Researcher: The target is a DUF6504 domain-containing protein from Nocardiopsaceae: MYGAPVTVRAHEGRPERFVWEGRAYTVHRIFDQWASVRSDHAPVRGGTVPKRWFWRVEAGAEGDRGVYELTHDLPSGQWTLVKV

The starting antibody Fv, numbered sequentially along each chain, is: VH: QVQLVQSGAEVKKPGASVKVSCKASGYTFTNYNIHWVRQAPGQGLEWMGTILVTYGLTNYAQKFQGRVSMTRDTSTSTVYMELSSLRYEDTAVYYCARNDRERRRRRSTRSAGSLDYWGQGTLVTVSS VL: QSVLTQPASVSGSPGQSITISCTGTSSDVDYLEFVSWYQQHPGKAPKLMIYEASKRPSGVSSRFSGSKSGNTASLTISGLQAEDEADYYCFSSVDITNKVFGGGTKLTVL

Co-folded model of the target and the binder:
Amino acid sequence: MYGAPVTVRAHEGRPERFVWEGRAYTVHRIFDQWASVRSDHAPVRGGTVPKRWFWRVEAGAEGDRGVYELTHDLPSGQWTLVKV
Amino acid sequence: QVQLVQSGAEVKKPGASVKVSCKASGYTFTNYNIHWVRQAPGQGLEWMGTILVTYGLTNYAQKFQGRVSMTRDTSTSTVYMELSSLRYEDTAVYYCARNDRERRRRRSTRSAGSLDYWGQGTLVTVSS
Amino acid sequence: QSVLTQPASVSGSPGQSITISCTGTSSDVDYLEFVSWYQQHPGKAPKLMIYEASKRPSGVSSRFSGSKSGNTASLTISGLQAEDEADYYCFSSVDITNKVFGGGTKLTVL
Repeated sequence: MYGAPVTVRAHEGRPERFVWEGRAYTVHRIFDQWASVRSDHAPVRGGTVPKRWFWRVEAGAEGDRGVYELTHDLPSGQWTLVKV
Repeated sequence: QVQLVQSGAEVKKPGASVKVSCKASGYTFTNYNIHWVRQAPGQGLEWMGTILVTYGLTNYAQKFQGRVSMTRDTSTSTVYMELSSLRYEDTAVYYCARNDRERRRRRSTRSAGSLDYWGQGTLVTVSS
Repeated sequence: QSVLTQPASVSGSPGQSITISCTGTSSDVDYLEFVSWYQQHPGKAPKLMIYEASKRPSGVSSRFSGSKSGNTASLTISGLQAEDEADYYCFSSVDITNKVFGGGTKLTVL
């Protein structure tokens, strides 16, 4: 797994809030979104490949703000975080 | 060799629509997002929107919301940009450009936020 | 509207170094970490010169370099040559529906 595990609240798939290291972060804006195929997963029969979403966001907790990359692994439902 | 080849110049009347194509080759088409950027004569570059080619999702600049439609055809590796209700100020060269992707070791494929390959441009002239 | 401000023009003589600035006007987080720079000769498509503020694509001369400090990104061209005469644009994302080019800088080589 790449990045730290996080709990994310999303609306229609878009991250809105996350909890990281005991602090609640609000996503203030989304800079970019993209997708990739996970190389460590076997393809689903019929040629469909599991998908992963990437998000680059501005988020803050208690007045602080920073740039974060959130990854949503759709097969597992897990979210991970990297601070940029 | 990465290439983006666009359809030819168009002359349109006000109120009409135009659909510009951009055929990609030399790379895995569905791995990269495509942006559309225009440039009016003598003016700077203006971002219009992005299509996330993998799934066909789009994000449009607010200025063009409601008038622009971006689509793709994965069987022909082609993206399309359609601009409707044309005005004289829509006269411009329209470019497609590929969103670069930083390729890291086997774990990281992230957007670099840059436009690494551009089509040759398509002049759209709106005149009566 | 554009949130990236560039000088309208800069000039230099062959062999000199010049710097083109690109300044954000927002109180936002420094998103210029992903700024990119484009060169455009008349009648041609733009060409990527610098990405992620300071990285140079393969095939771009080492005379081109990029940096950032605070809300300002900079493109520096050393050993200025006649073929460097072009328009230069910075580009960055304000958000997913608002990506912005600077107004452009015309570089003249005297």

Modeller: All structures and outcomes here are predicted rather than measured, and real binding may differ.

Researcher: Say we engineer VH T109L into the binder. Gain, loss or no real change?

Modeller: No real change is predicted. In CDR-H3, threonine hydrogen-bonds through the backbone to target W34 and rests against S36, while leucine makes no lasting contact. The binder repositions, and new hydrogen bonds to target R14 and Q33 may compensate. We keep threonine.

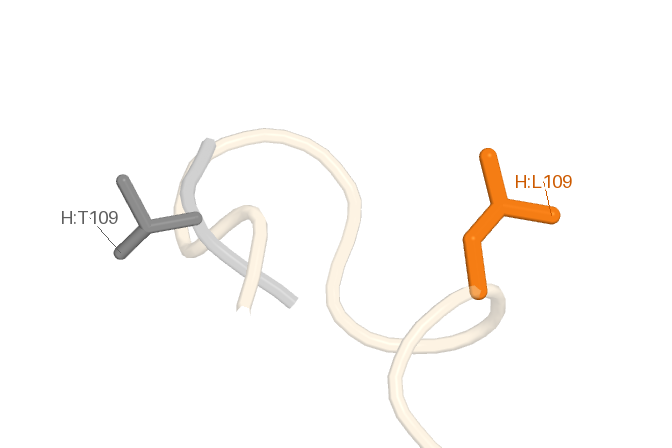
VH T109L, with the old binder overlaid on the new pose and no target residue near enough to draw; close-ups show old side chains gray, new ones orange and target residues blue. The close-ups each come from a single predicted structure, whose polar contacts are dashed; the text counts only contacts that most of the models share.

Researcher: If we introduce VL S27N, should we expect an improvement?

Modeller: No, expect no meaningful change. Neither residue holds onto the target from this CDR-L1 position. Nearby, VL V29 leaves target E58, and VL D30 meets V67 but approaches E58's like charge. The incumbent stays.

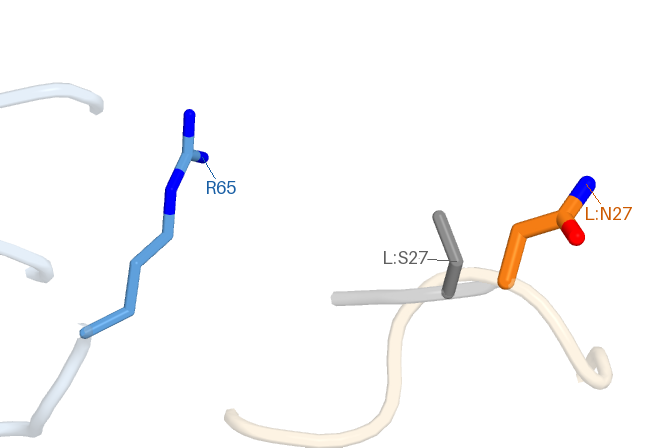
VL S27N with target R65.

Researcher: Does the VH L52W mutant bind more tightly or more loosely than the incumbent?

Modeller: Neither, by prediction. Leucine in CDR-H2 touches target Q33, and tryptophan adds W34 and W53. But the binder moves, and CDR-H3 loses backbone hydrogen bonds to target W34 and R56, which may cancel the gains. Leucine remains.

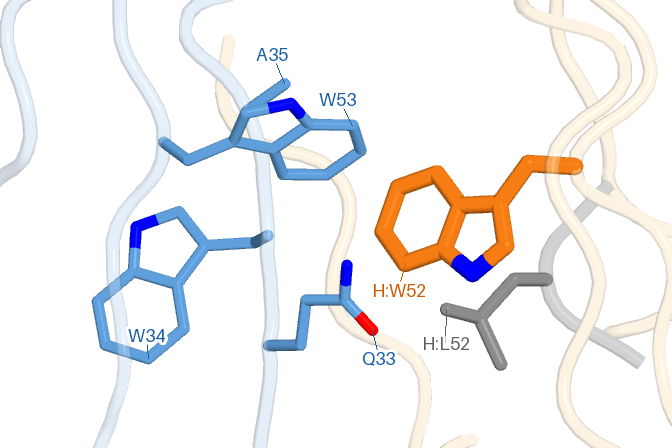
VH L52W with target Q33, W34, A35 and W53.

Researcher: Would I regret ordering VL I96N?

Modeller: Probably, as predicted binding gets worse. Isoleucine in CDR-L3 lies against target I30 and D32, pairing backbones with I30. Asparagine keeps the I30 contacts but trades D32 for a hydrogen bond to Q33, while VH T109 loses its bond to target W34. The polar group seems a poor substitute for hydrophobic packing.

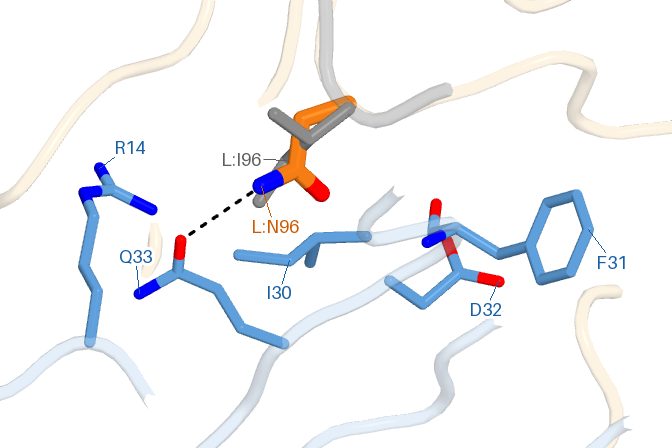
VL I96N with target R14, I30, F31, D32 and Q33.

Researcher: Does VL S93F improve affinity?

Modeller: No, predicted affinity drops sharply. This CDR-L3 serine hydrogen-bonds to the backbone of target F31. With phenylalanine, the binder cannot be placed reliably, so I can only infer that the ring removes that bond and crowds a tight spot.

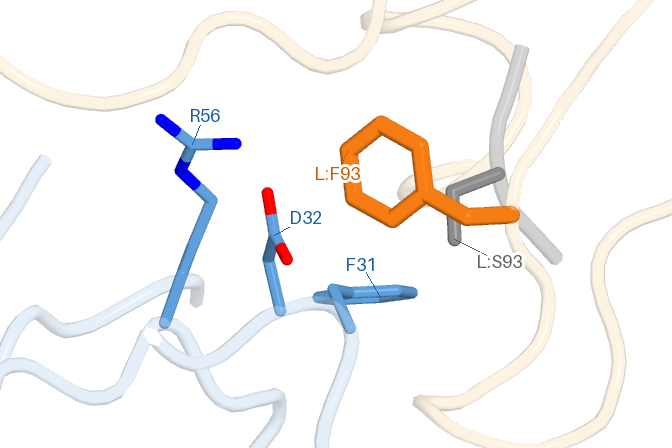
VL S93F with target F31, D32 and R56.

Researcher: Comment on whether VH R106K favours or disfavours binding.

Modeller: It is predicted to do neither. The mutation preserves the positive charge, and neither side chain engages the target from this part of CDR-H3. We keep arginine.

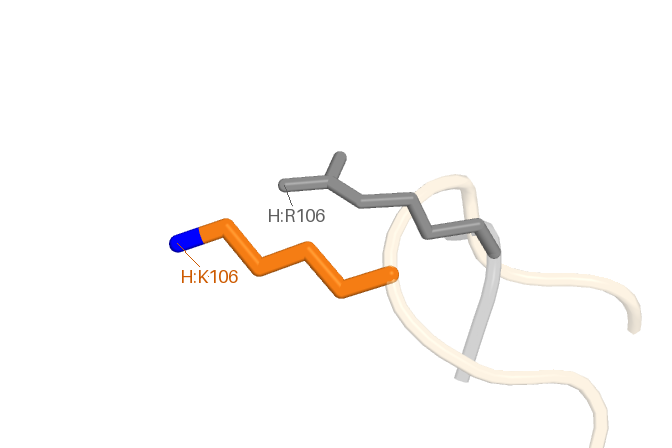
VH R106K, with no target residue near enough to draw.

Researcher: Say we make VH R110Q. Gain, loss or no real change?

Modeller: No real change is expected. This CDR-H3 arginine forms a salt bridge with target E69 but sits near the positive R56. Glutamine gives up both and leans on target F54. Attraction and repulsion may have roughly balanced, and the incumbent stands.

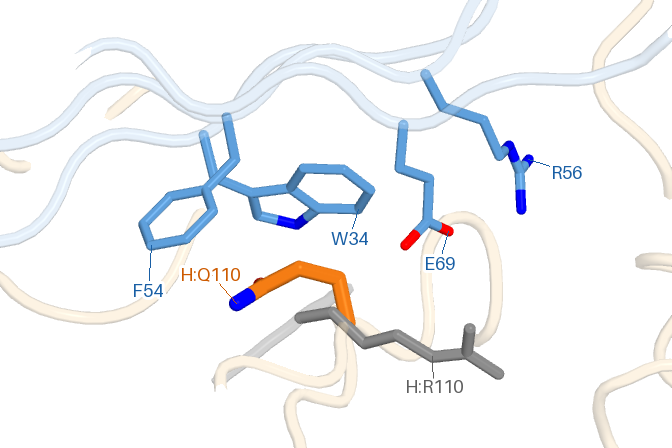
VH R110Q with target W34, F54, R56 and E69.

Researcher: Should we expect VL D95N to improve the binder?

Modeller: No, expect a steep decline. The CDR-L3 aspartate lies against target R29, and the asparagine mutant has no trustworthy placement. Their shapes are similar, so the negative charge beside that arginine probably matters, although no salt bridge is modelled.

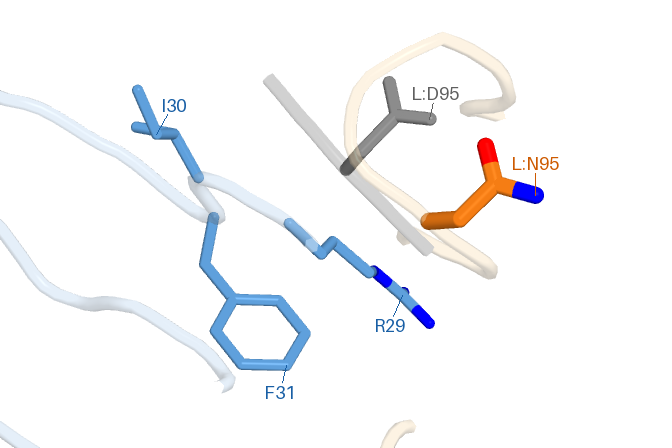
VL D95N with target R29, I30 and F31.

Researcher: Is binding tighter or looser with VH Y55W?

Modeller: It is computed to be about the same. Tyrosine in CDR-H2 contacts target A35, K51 and W53. Tryptophan exchanges K51 for V44, T48 and P50, but the binder resettles and CDR-H3 loses contacts with target W34 and R56. Broader reach apparently brings no net benefit, so tyrosine stays.

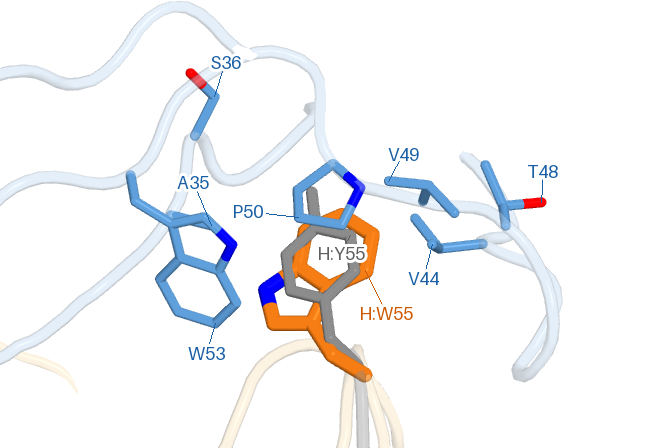
VH Y55W, with the old binder overlaid on the new pose, among target A35, V44, T48, P50 and W53.

Researcher: Is VH L52I a mutation I'd regret?

Modeller: No, it improves predicted binding. Isoleucine keeps leucine's contact with target Q33 and adds W53. VH N31 and VH T54 gain hydrogen bonds to the backbone of target V37 and A35 respectively, and VH N33 meets W34. Tryptophan also reached W53, so the advantage probably lies in a compact shape that lets neighbours settle. This mutant becomes the incumbent.

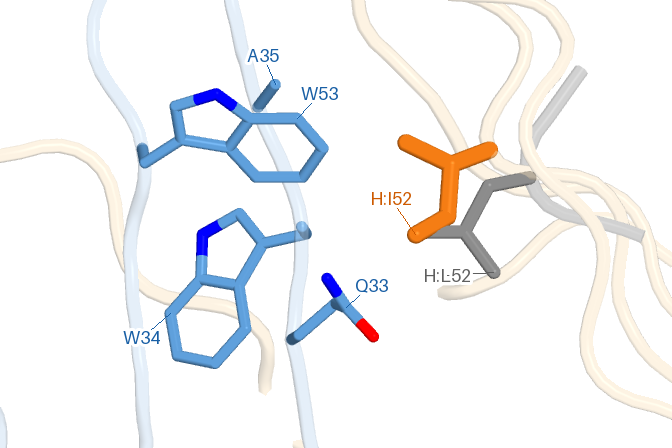
VH L52I with target Q33, W34, A35 and W53.

Researcher: Does VL V94F raise affinity?

Modeller: No, computed affinity falls. Valine in CDR-L3 makes a backbone hydrogen bond to target R29, whereas phenylalanine only grazes R29 and F31. The binder is displaced and CDR-H1 loses contacts with target Q33, W34 and V37, suggesting the ring fits poorly.

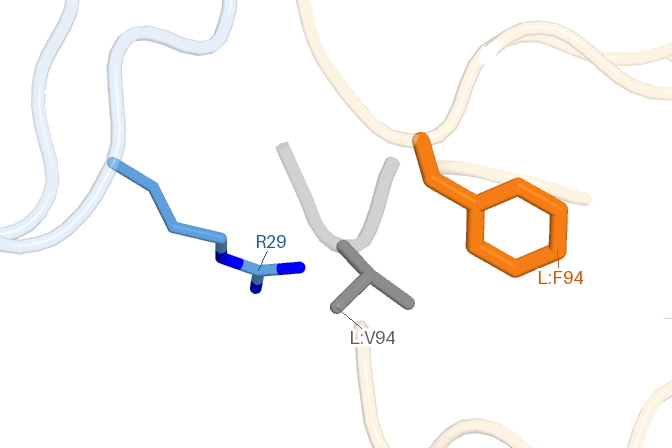
VL V94F with target R29.

Researcher: Does VH Y55F favour or disfavour binding?

Modeller: The prediction is that it favours binding. In the incumbent, tyrosine touches target A35, K51 and W53 and hydrogen-bonds to W53. Phenylalanine loses that bond, keeps the packing and adds L74, while VH R101 bonds to the target's A35 backbone. A plain ring seems to suit this largely hydrophobic patch without tryptophan's bulk. We carry it forward alongside VH L52I.

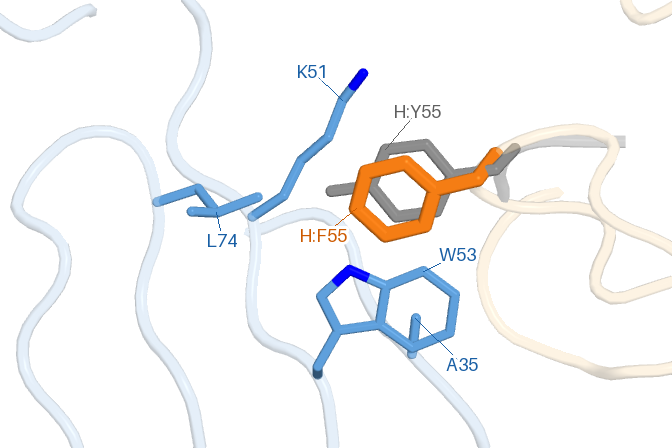
VH Y55F with target A35, K51, W53 and L74.

Researcher: Say we put VL V94F into this new incumbent. Gain, loss or no real change?

Modeller: A large predicted loss. Again the backbone bond to target R29 gives way to glancing contact and the binder moves, now separating VH T54 from target K51 and VH R101 from A35. The ring appears unwelcome in both backgrounds.

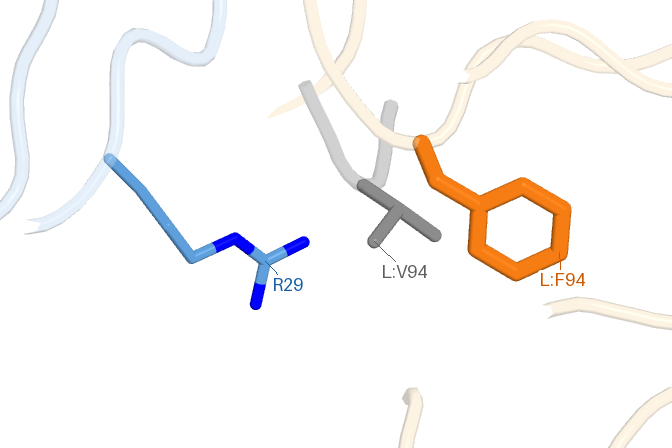
VL V94F, in the VH L52I and Y55F background, with target R29.

Researcher: If we introduce VH E102D, should the binder improve?

Modeller: No, expect a marked decline. Neither acid has a persistent target contact, yet the binder shifts and VH R110 leaves target K83. The contacts don't explain so large an effect; shortening the side chain may disturb CDR-H3's shape.

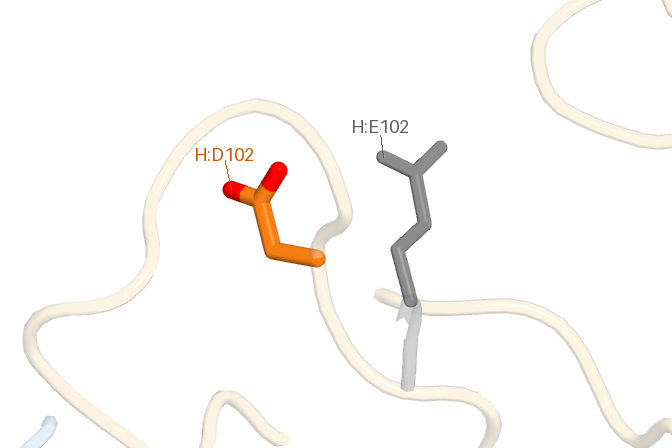
VH E102D, with the old binder overlaid on the new pose and no target residue near enough to draw.

Researcher: Would VH S111Y bind more tightly or more loosely?

Modeller: Much more loosely, by prediction. This CDR-H3 serine nestles against target W34 and makes a backbone hydrogen bond to R56. Tyrosine merely brushes D32 and R56, and the displaced binder loses VH contacts with target W34, S36 and K51. There is probably no room for a ring.

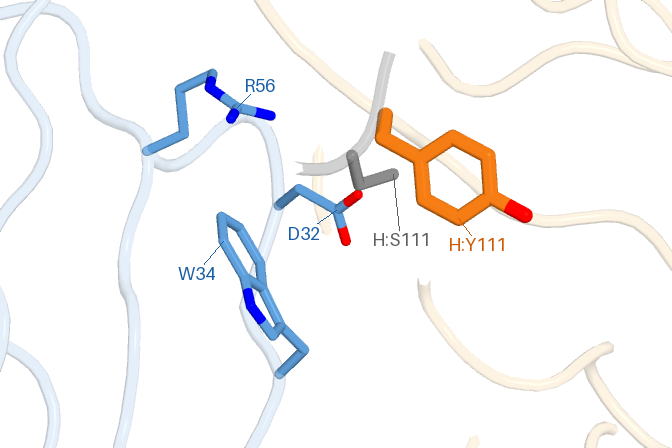
VH S111Y with target D32, W34 and R56.

Researcher: Would I regret ordering VH N99Q?

Modeller: No, binding is expected to improve. Asparagine in CDR-H3 has no stable target contact, but glutamine hydrogen-bonds to target D32. Its extra methylene seems to bring the amide within reach, outweighing the loss of VH R101's bond to target A35. It joins the incumbent.

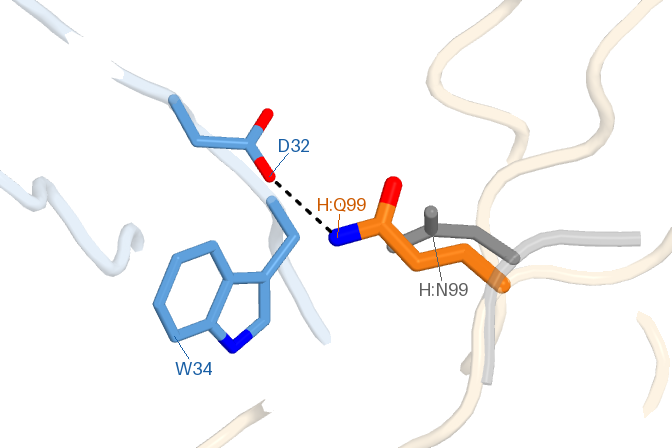
VH N99Q with target D32 and W34.

Researcher: Which design is best overall?

Modeller: The one combining VH L52I, Y55F and N99Q, with a confidently modelled interface and far better predicted binding than the start: VH: QVQLVQSGAEVKKPGASVKVSCKASGYTFTNYNIHWVRQAPGQGLEWMGTIIVTFGLTNYAQKFQGRVSMTRDTSTSTVYMELSSLRYEDTAVYYCARQDRERRRRRSTRSAGSLDYWGQGTLVTVSS VL: QSVLTQPASVSGSPGQSITISCTGTSSDVDYLEFVSWYQQHPGKAPKLMIYEASKRPSGVSSRFSGSKSGNTASLTISGLQAEDEADYYCFSSVDITNKVFGGGTKLTVL

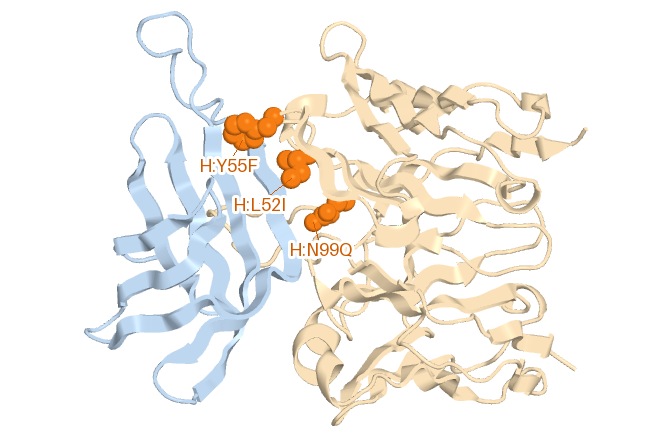
The final complex, with the target pale blue, the binder pale orange and the changed side chains as orange spheres.

Researcher: So what does this target want from a binder?

Modeller: The predictions favour a close fit along the target strand from R29 to V37, extending to W53 and R56. For the patch around target W34, A35, W53 and L74, they favour compact, hydrophobic isoleucine at VH 52 and phenylalanine at VH 55; tryptophan brings no net gain at either. VH N31, N33 and T54 supply hydrogen bonds to the target backbone.

Target D32 suits a long amide at VH 99, alongside a salt bridge from VL K99. The favoured CDR-L3 has serine at VL 93 against target F31, aspartate at VL 95 beside R29, and isoleucine at VL 96 against I30.

The predictions argue against aromatic rings at VL 93, VL 94 and VH 111, neutralising VL D95, making VL I96 polar, and shortening VH E102, even though it makes no lasting target contact.